# A minibinder and its interface with a DUF3237 family protein

The target is a DUF3237 family protein from Betaproteobacteria, possibly a single domain of the full protein. The site of interest combines β-strands bearing mostly hydrophobic side chains with a short stretch of helix and loops that carry several charged residues.

Target sequence: MSTMTSTAPMSTTPSSDRPTPRRLDGMRFDGVVLECGKTSGDADTISFADGRFRSSACDRYGYSDGAYTATESEGGIAFEAETESAKYGKLLWRGVVRGPRLDGTLTMMRDGQPAGEKWVLAGRV

The binder is a helical miniprotein of 86 residues.

Starting sequence: MSEEEVEREVERILDRFEEANRSYGEFAAEDAIDAIAEALASRGVPDEERYSRYLERADRLEGAIARYIFREVVLSAIERARELLQ

Predicted complex (target, then binder):
């Protein structure tokens, strides 16, 4: 599936591959970003609106919201989003929403690939 | 660059990142990575003690995201320096 204004299906896979943008639109989670191995961290508000993901804790660093994809899975909705700051680069957010709960990770992108340590994202409605 | 000059340059760039974090000043992570990597490569990649010291500076930053980005800038610069030395 293509995400631009164009659709360019190419492939013989009739099943999978379909992110379902907007599945999480309207949801808001009060959350926290934790360094791996820590028990406390920084408060964050994670929101999904108009097909876009936003972490309010990143506003001060010049990150805007970013498009997200979502895929249904057993018991939840998996999502992936990239946000970008002209100053600080790209962050990759991945996680799963199960009912009122969000669990996920944050990783820096380098050279178009996730790199470095993953930090924990956790939230609830 | 001499060893003292390398250390001053790295410290200067990290000081700019800390200041930008506190005051929303300008900081271009890719430019910082490149500059630090060039300085390190001029004298070889620093040993673990120097590396730990730079990473530990992140602990002074307010906010998990700021500490994350800071650490990743340092680590990326070291990786880039290694690439330059190959």
């Amino acid at each position: 599936m293509s995400t631009m204004t164009s659709t360019a299906p190419m492939s013989t896979t009739p099943s999978s591959d379909r992110p379902t943008p907007r599945r999480l639109d309207g949801m808001r989670f009060d959350g926290v970003v934790l360094e791996c191995g820590k028990t406390s961290g920084d408060a964050d508000t994670i929101s999904f609106a108009d097909g876009r993901f936003r972490s309010s804790a990143c506003d001060r660093y010049g990150y805007s919201d970013g498009a997200y994809t979502a895929t249904e899975s057993e018991g939840g909705i998996a999502f992936e989003a990239e946000t970008e700051s002209a100053k600080y680069g790209k962050l990759l957010w991945r996680g799963v929403v199960r009912g009122p709960r969000l669990d996920g990770t944050l990783t820096m992108m380098r050279d178009g690939q996730p790199a470095g340590e993953k930090w924990v994202l956790a939230g609830r409605v | 660059m001499s060893e003292e000059e390398v250390e001053r340059e790295v410290e200067r760039i990290l000081d700019r990142f800390e200041e930008a974090n506190r005051s929303y000043g300008e900081f271009a992570a890719e430019d910082a990575i490149d500059a630090i990597a060039e300085a390190l490569a001029s004298r070889g990649v620093p040993d673990e003690e120097r590396y730990s010291r730079y990473l530990e500076r992140a602990d002074r930053l307010e906010g998990a995201i700021a500490r994350y980005i800071f650490r990743e800038v340092v680590l990326s610069a070291i990786e880039r320096a290694r690439e330059l030395l190959q």

All structures and shifts in binding here come from computational assessment of predicted interfaces, and none is measured. Each mutant is built on the best design so far, called the reference, and is compared with it. Changes are always in the binder.

## The loop after helix 1 and the region around helix 4

Predicted binding by the F27N mutant resembles that of the reference, which is the starting design. The change puts a small amide in place of an aromatic ring in the loop between binder helices 1 and 2. Neither version can be placed reliably on the target, so there are no contacts to interpret, and F27 stays.

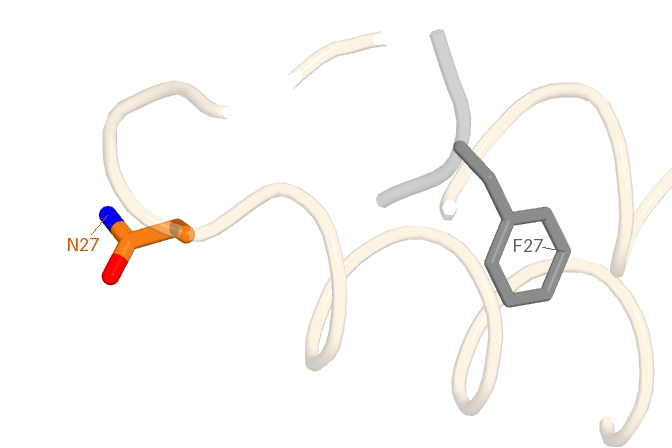
F27N, with the old binder laid onto the new pose, the old side chain gray and the new one orange; target residues, blue in the close-ups, are too distant to be drawn here. These views use one predicted model apiece and draw its polar contacts as dashes; the text follows the consensus of the predictions, so the two can differ.

With the reference as the baseline, F27K+R71Q lowers predicted affinity. The pair adds a positive charge to the loop and removes one from helix 4. The binder's placement is uncertain before and after, and we cannot tell which change does the damage. Neither is kept.

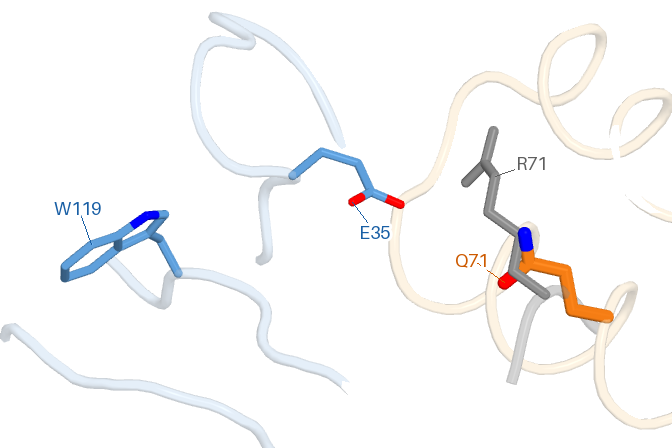
R71Q, with target residues E35 and W119.

Grafting E62I onto the reference loosens its modelled grip on the target. A carboxylate in the loop leading into helix 4 becomes a branched hydrocarbon. That could disturb the loop, but without a dependable pose the cause remains open, and E62 stays.

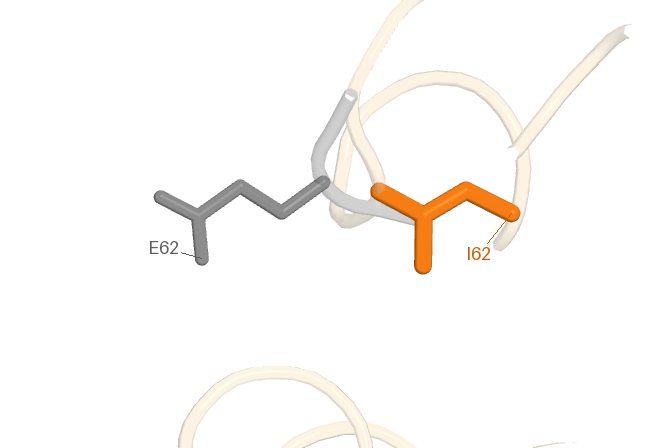
E62I, with no target residue near enough to be drawn.

For I65Y, in helix 4, the computed consequence is that binding worsens. Tyrosine is longer and flatter than isoleucine and brings a hydroxyl that needs a partner if buried. Either feature might be a liability, though neither complex is defined well enough to say. The isoleucine is retained.

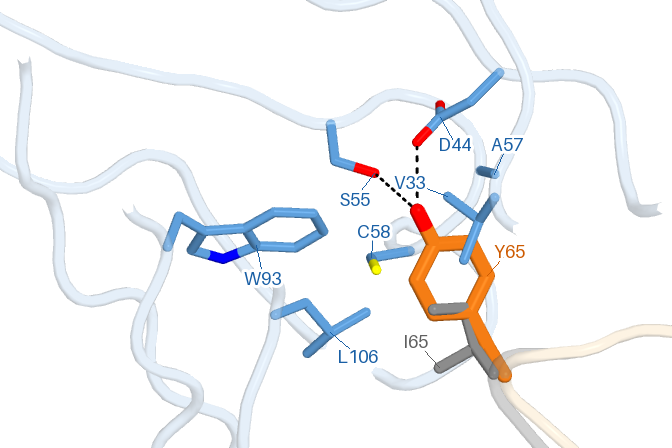
I65Y, with target residues V33, D44, S55, A57, C58, W93 and L106.

In the F27L mutant, recognition of the target is predicted to be about the same. The leucine keeps this loop position hydrophobic but finds no consistent partner on the target, and the phenylalanine it replaces has no reliable placement for comparison. The reference is unchanged.

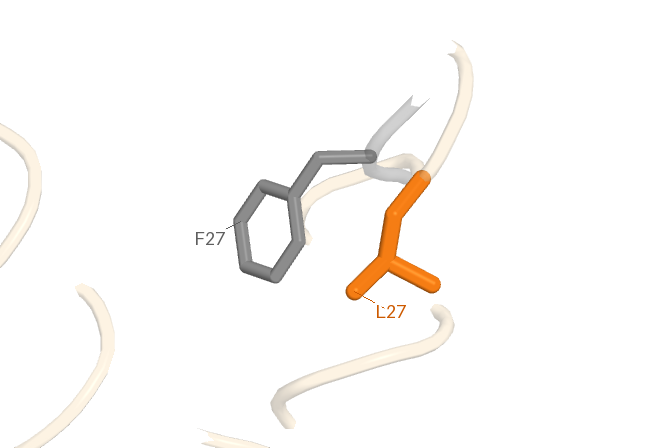
F27L, with the old binder laid onto the new pose and no target residue in drawing range.

Adding A64M to the binder should make binding weaker. A methyl group near the start of helix 4 becomes a long, flexible side chain. Crowding is one possibility, but both poses are too uncertain to show it, and the alanine stays.

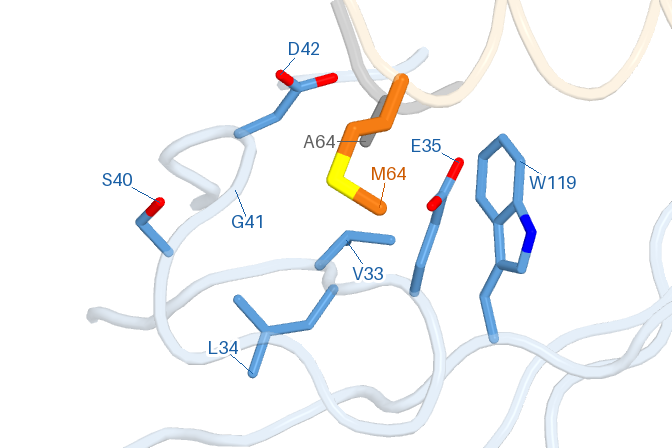
A64M, with target residues V33, L34, E35, S40, G41, D42 and W119.

Predicted binding by the Y68M mutant far surpasses that of the reference. With tyrosine at this helix 4 position the binder has no settled pose. With methionine it has one, and the side chain lies against target L91, L106, M108 and W119, a hydrophobic patch on the strands. Methionine can bend to follow such a surface, whereas tyrosine presents a rigid ring with a polar tip, so a better nonpolar fit is the likely explanation. Y68M becomes the reference.

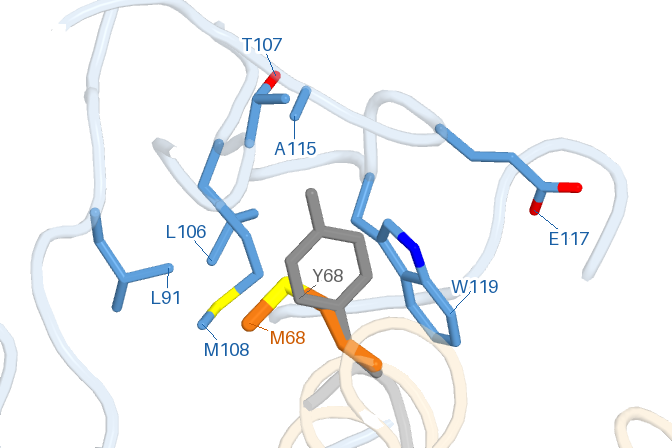
Y68M, with target residues L91, L106, T107, M108, A115, E117 and W119.

## The target's loops and the face of binder helix 4

Relative to this reference, F27H+S76E sharply lowers predicted affinity. In the binder's loop, F27 rests against target Y88, while histidine holds no steady contact. In helix 4, serine and glutamate at 76 both only graze target R110, so the added charge earns no salt bridge.

Elsewhere, the backbone hydrogen bond between binder G25 and target K87 disappears, as does the salt bridge from binder R71 to target E35. Binder A29 and A64 gain packing on target Y88 and E35, respectively. A shifted loop may contribute to the loss, but the effects of the two changes cannot be separated, and both are dropped.

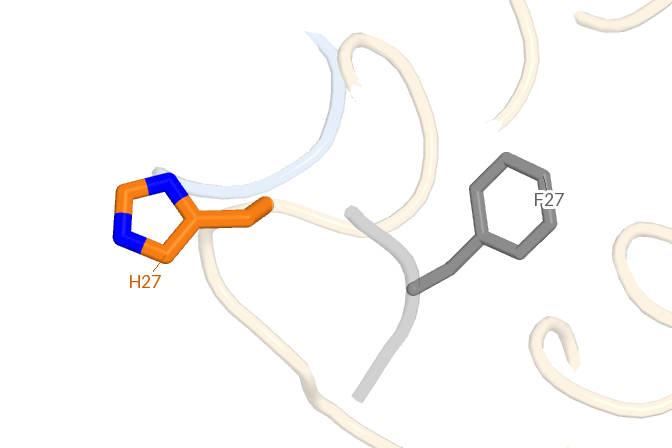
F27H, with the old binder laid onto the new pose and no target residue close enough to show.

Grafting I65F onto the reference is expected to loosen its grip. Binder I65 sits among target V33, D42, A57, C58 and Y61, with a backbone hydrogen bond to D42. Phenylalanine preserves all of this and also reaches target W93 and L106. Binder A29 and A64 pick up target Y88 and V33, respectively, while binder N21 trades packing on target Y61 for a backbone hydrogen bond to target R60.

The contacts alone do not explain the setback. Since tyrosine also fares worse here, an aromatic ring may be too bulky to sit comfortably, however much it touches. I65 stays.

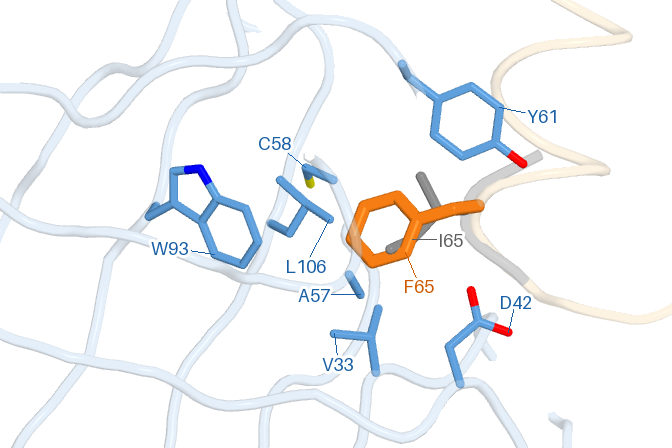
I65F, with target residues V33, D42, A57, C58, Y61, W93 and L106.

For E72F, one helical turn beyond binder M68, the computed consequence is that binding improves. The glutamate lies against target M108 and forms a salt bridge with target R110. Phenylalanine gives up the charge pair and spreads across target M108, M109, R110 and A115. Binder A29, I69 and L75 gain packing on target Y88, M108 and E117, respectively, while binder N21 loses its packing on target Y61 and binder R71 its salt bridge to target E35.

Exposed salt bridges often yield little because water competes for both partners. Covering this surface with a ring is plausibly worth more. E72F joins Y68M in the reference.

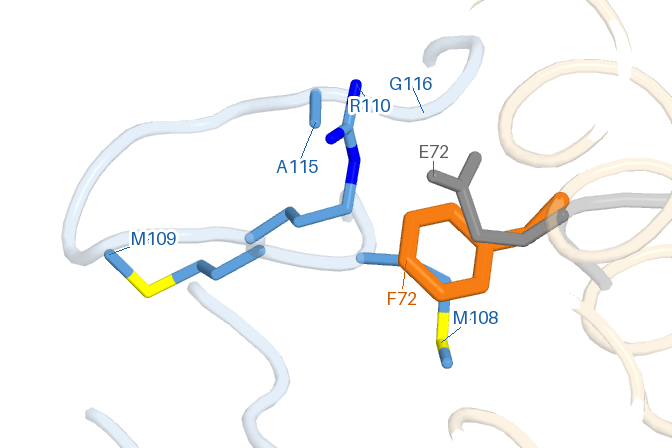
E72F, with target residues M108, M109, R110, A115 and G116.

In the N21F+I65S mutant, predicted recognition of the target is poorer. In binder helix 1, N21 only brushes target Y61, K87 and Y88, whereas phenylalanine packs against the tyrosines. Serine at 65 keeps the backbone hydrogen bond to target D42, adds further hydrogen bonding to it and still meets target Y61, but no longer packs against target V33, D42 or A57. Binder R71 regains target E35, while binder I69 and L75 lose target M108 and E117.

The lost nonpolar packing at 65 probably outweighs any gain at 21, although neither change is tested alone. The pair is set aside.

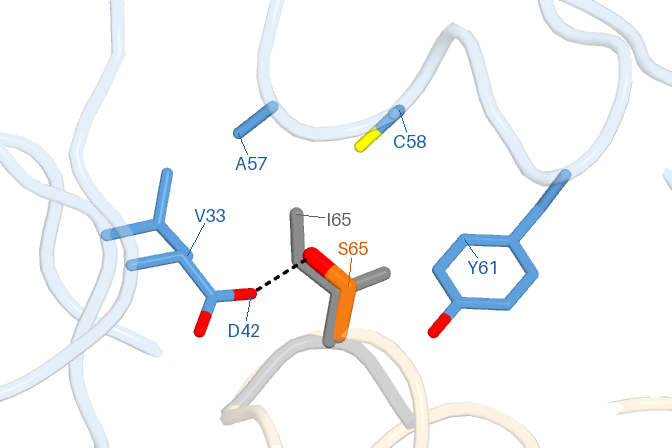
I65S, with target residues V33, D42, A57, C58 and Y61.

## Binder helix 1 and the adjoining loop

Adding Y24F to the binder should make little difference to binding. Either ring at this loop position leans on target R60, which suggests that the hydroxyl contributes little. The reference remains as it is.

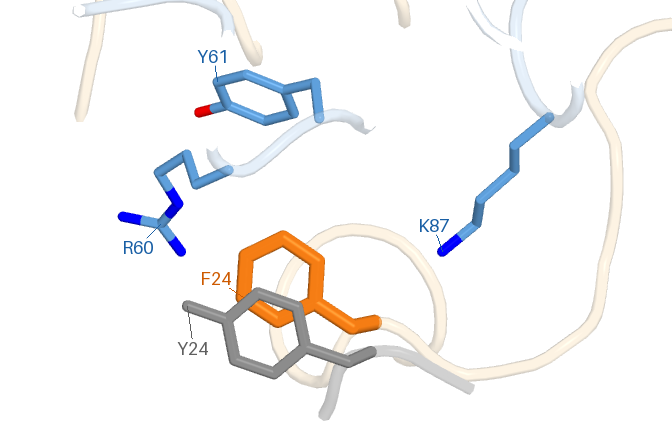
Y24F, with target residues R60, Y61 and K87.

Predicted binding by the N21L+Y24G mutant surpasses that of the reference. Leucine turns the glancing contacts of binder N21 into packing against target Y61 and Y88. Glycine at 24 gives up the ring's contact with target R60 and makes a backbone hydrogen bond to target K87. Binder R22 gains a backbone hydrogen bond to target R60, while binder I65 loses its packing on target D42.

Leucine suits the faces of tyrosine rings, and glycine may let the loop bring its backbone closer to the target. Either or both could account for the gain, and they enter the reference together.

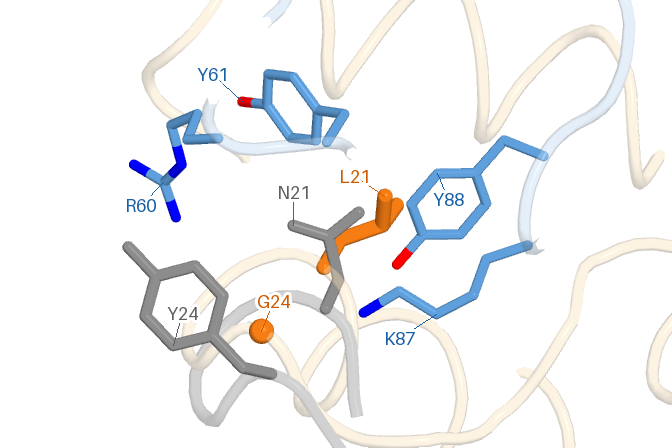
N21L+Y24G, with target residues R60, Y61, K87 and Y88.

With that reference as the baseline, F17L raises predicted affinity. In helix 1, the phenylalanine packs against target Y88 and the leucine scarcely reaches it, so direct contact does not explain the gain. Binder F27 now packs on target Y88 and binder I65 recovers target D42, while binder A28 eases off target K87. Perhaps the smaller side chain lets its neighbours settle around the target tyrosine. F17L is carried forward.

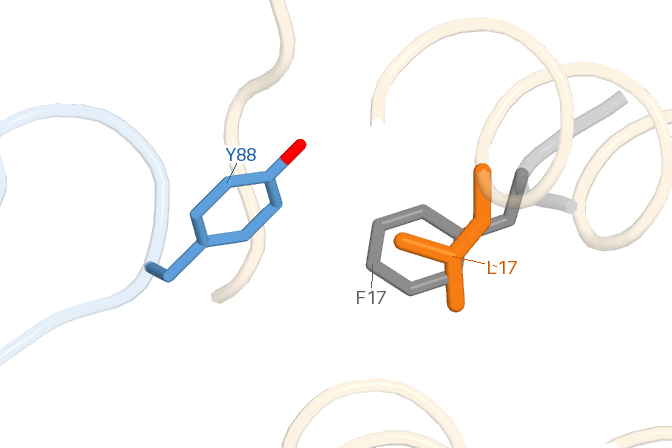
F17L, with target residue Y88.

Grafting A28Y onto the reference leaves its modelled grip essentially unchanged. The alanine in the binder's loop just skims target K87, and the much larger tyrosine does no more than skim target A86 and K87. The ring apparently finds little to bury itself against, and A28 stays.

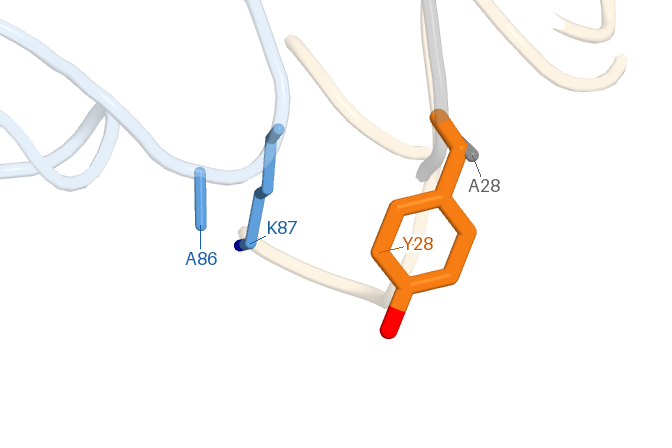
A28Y, with target residues A86 and K87.

## The flank of binder helix 4

For R71Y, the computed consequence is that binding holds. In the reference, this arginine forms a salt bridge with target E117, whereas tyrosine packs on target W119. Binder A64 exchanges packing on target W119 for a backbone hydrogen bond to it, and picks up target V33. Binder R67 gains a salt bridge to target E35, and binder L75 loses target E117. These gains and losses seem to cancel, so R71 is retained.

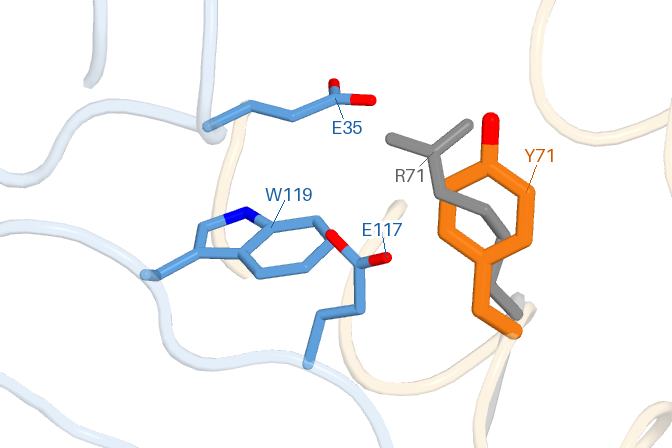
R71Y, with target residues E35, E117 and W119.

## The whole interface

The best design of the series carries F17L+N21L+Y24G+Y68M+E72F. It is predicted to bind far better than the starting design, and its interface is modelled with confidence.

Final sequence: MSEEEVEREVERILDRLEEALRSGGEFAAEDAIDAIAEALASRGVPDEERYSRYLERADRLEGAIARMIFRFVVLSAIERARELLQ

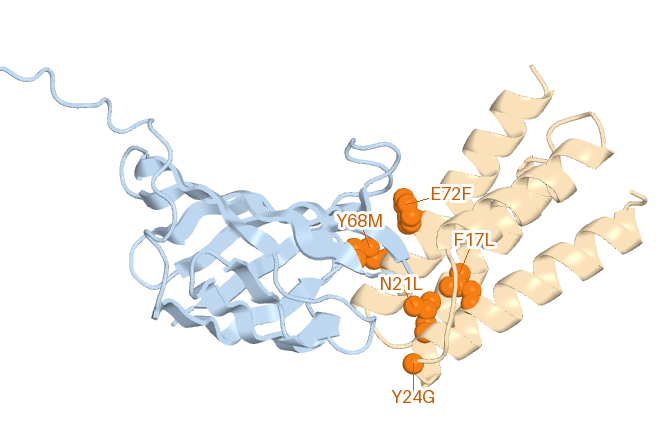
The final complex, with the target pale blue, the binder pale orange and the side chains that differ from the start shown as orange spheres.

The predictions favor a binder whose helix 4 presents well-fitted hydrophobic side chains. Flexible methionine at 68 covers target L91, L106, M108 and W119, and phenylalanine at 72 extends the interface over target M108, M109, R110 and A115. Isoleucine at 65 fits among target V33, A57, C58 and Y61, with binder I69 meeting target Y61 and Y88. Backbone hydrogen bonds tie binder positions 64 and 65 to target D42.

In helix 1 and its loop, they favor leucine over phenylalanine at 17, and leucine at 21 paired with glycine at 24. This region packs around target Y61 and Y88 and makes backbone hydrogen bonds to target R60 and K87. Binder positions 28 and 71 appear more permissive, each accepting tyrosine without clear benefit.

The predictions argue against aromatic rings at binder position 65 and tyrosine at 68. Methionine at 64 and isoleucine at 62 also fare poorly, though only tested in a binder with no reliable pose. F27K+R71Q, F27H+S76E and N21F+I65S are disfavored as pairs. Overall, the modelled target rewards nonpolar side chains of suitable size and shape more consistently than added bulk or salt bridges.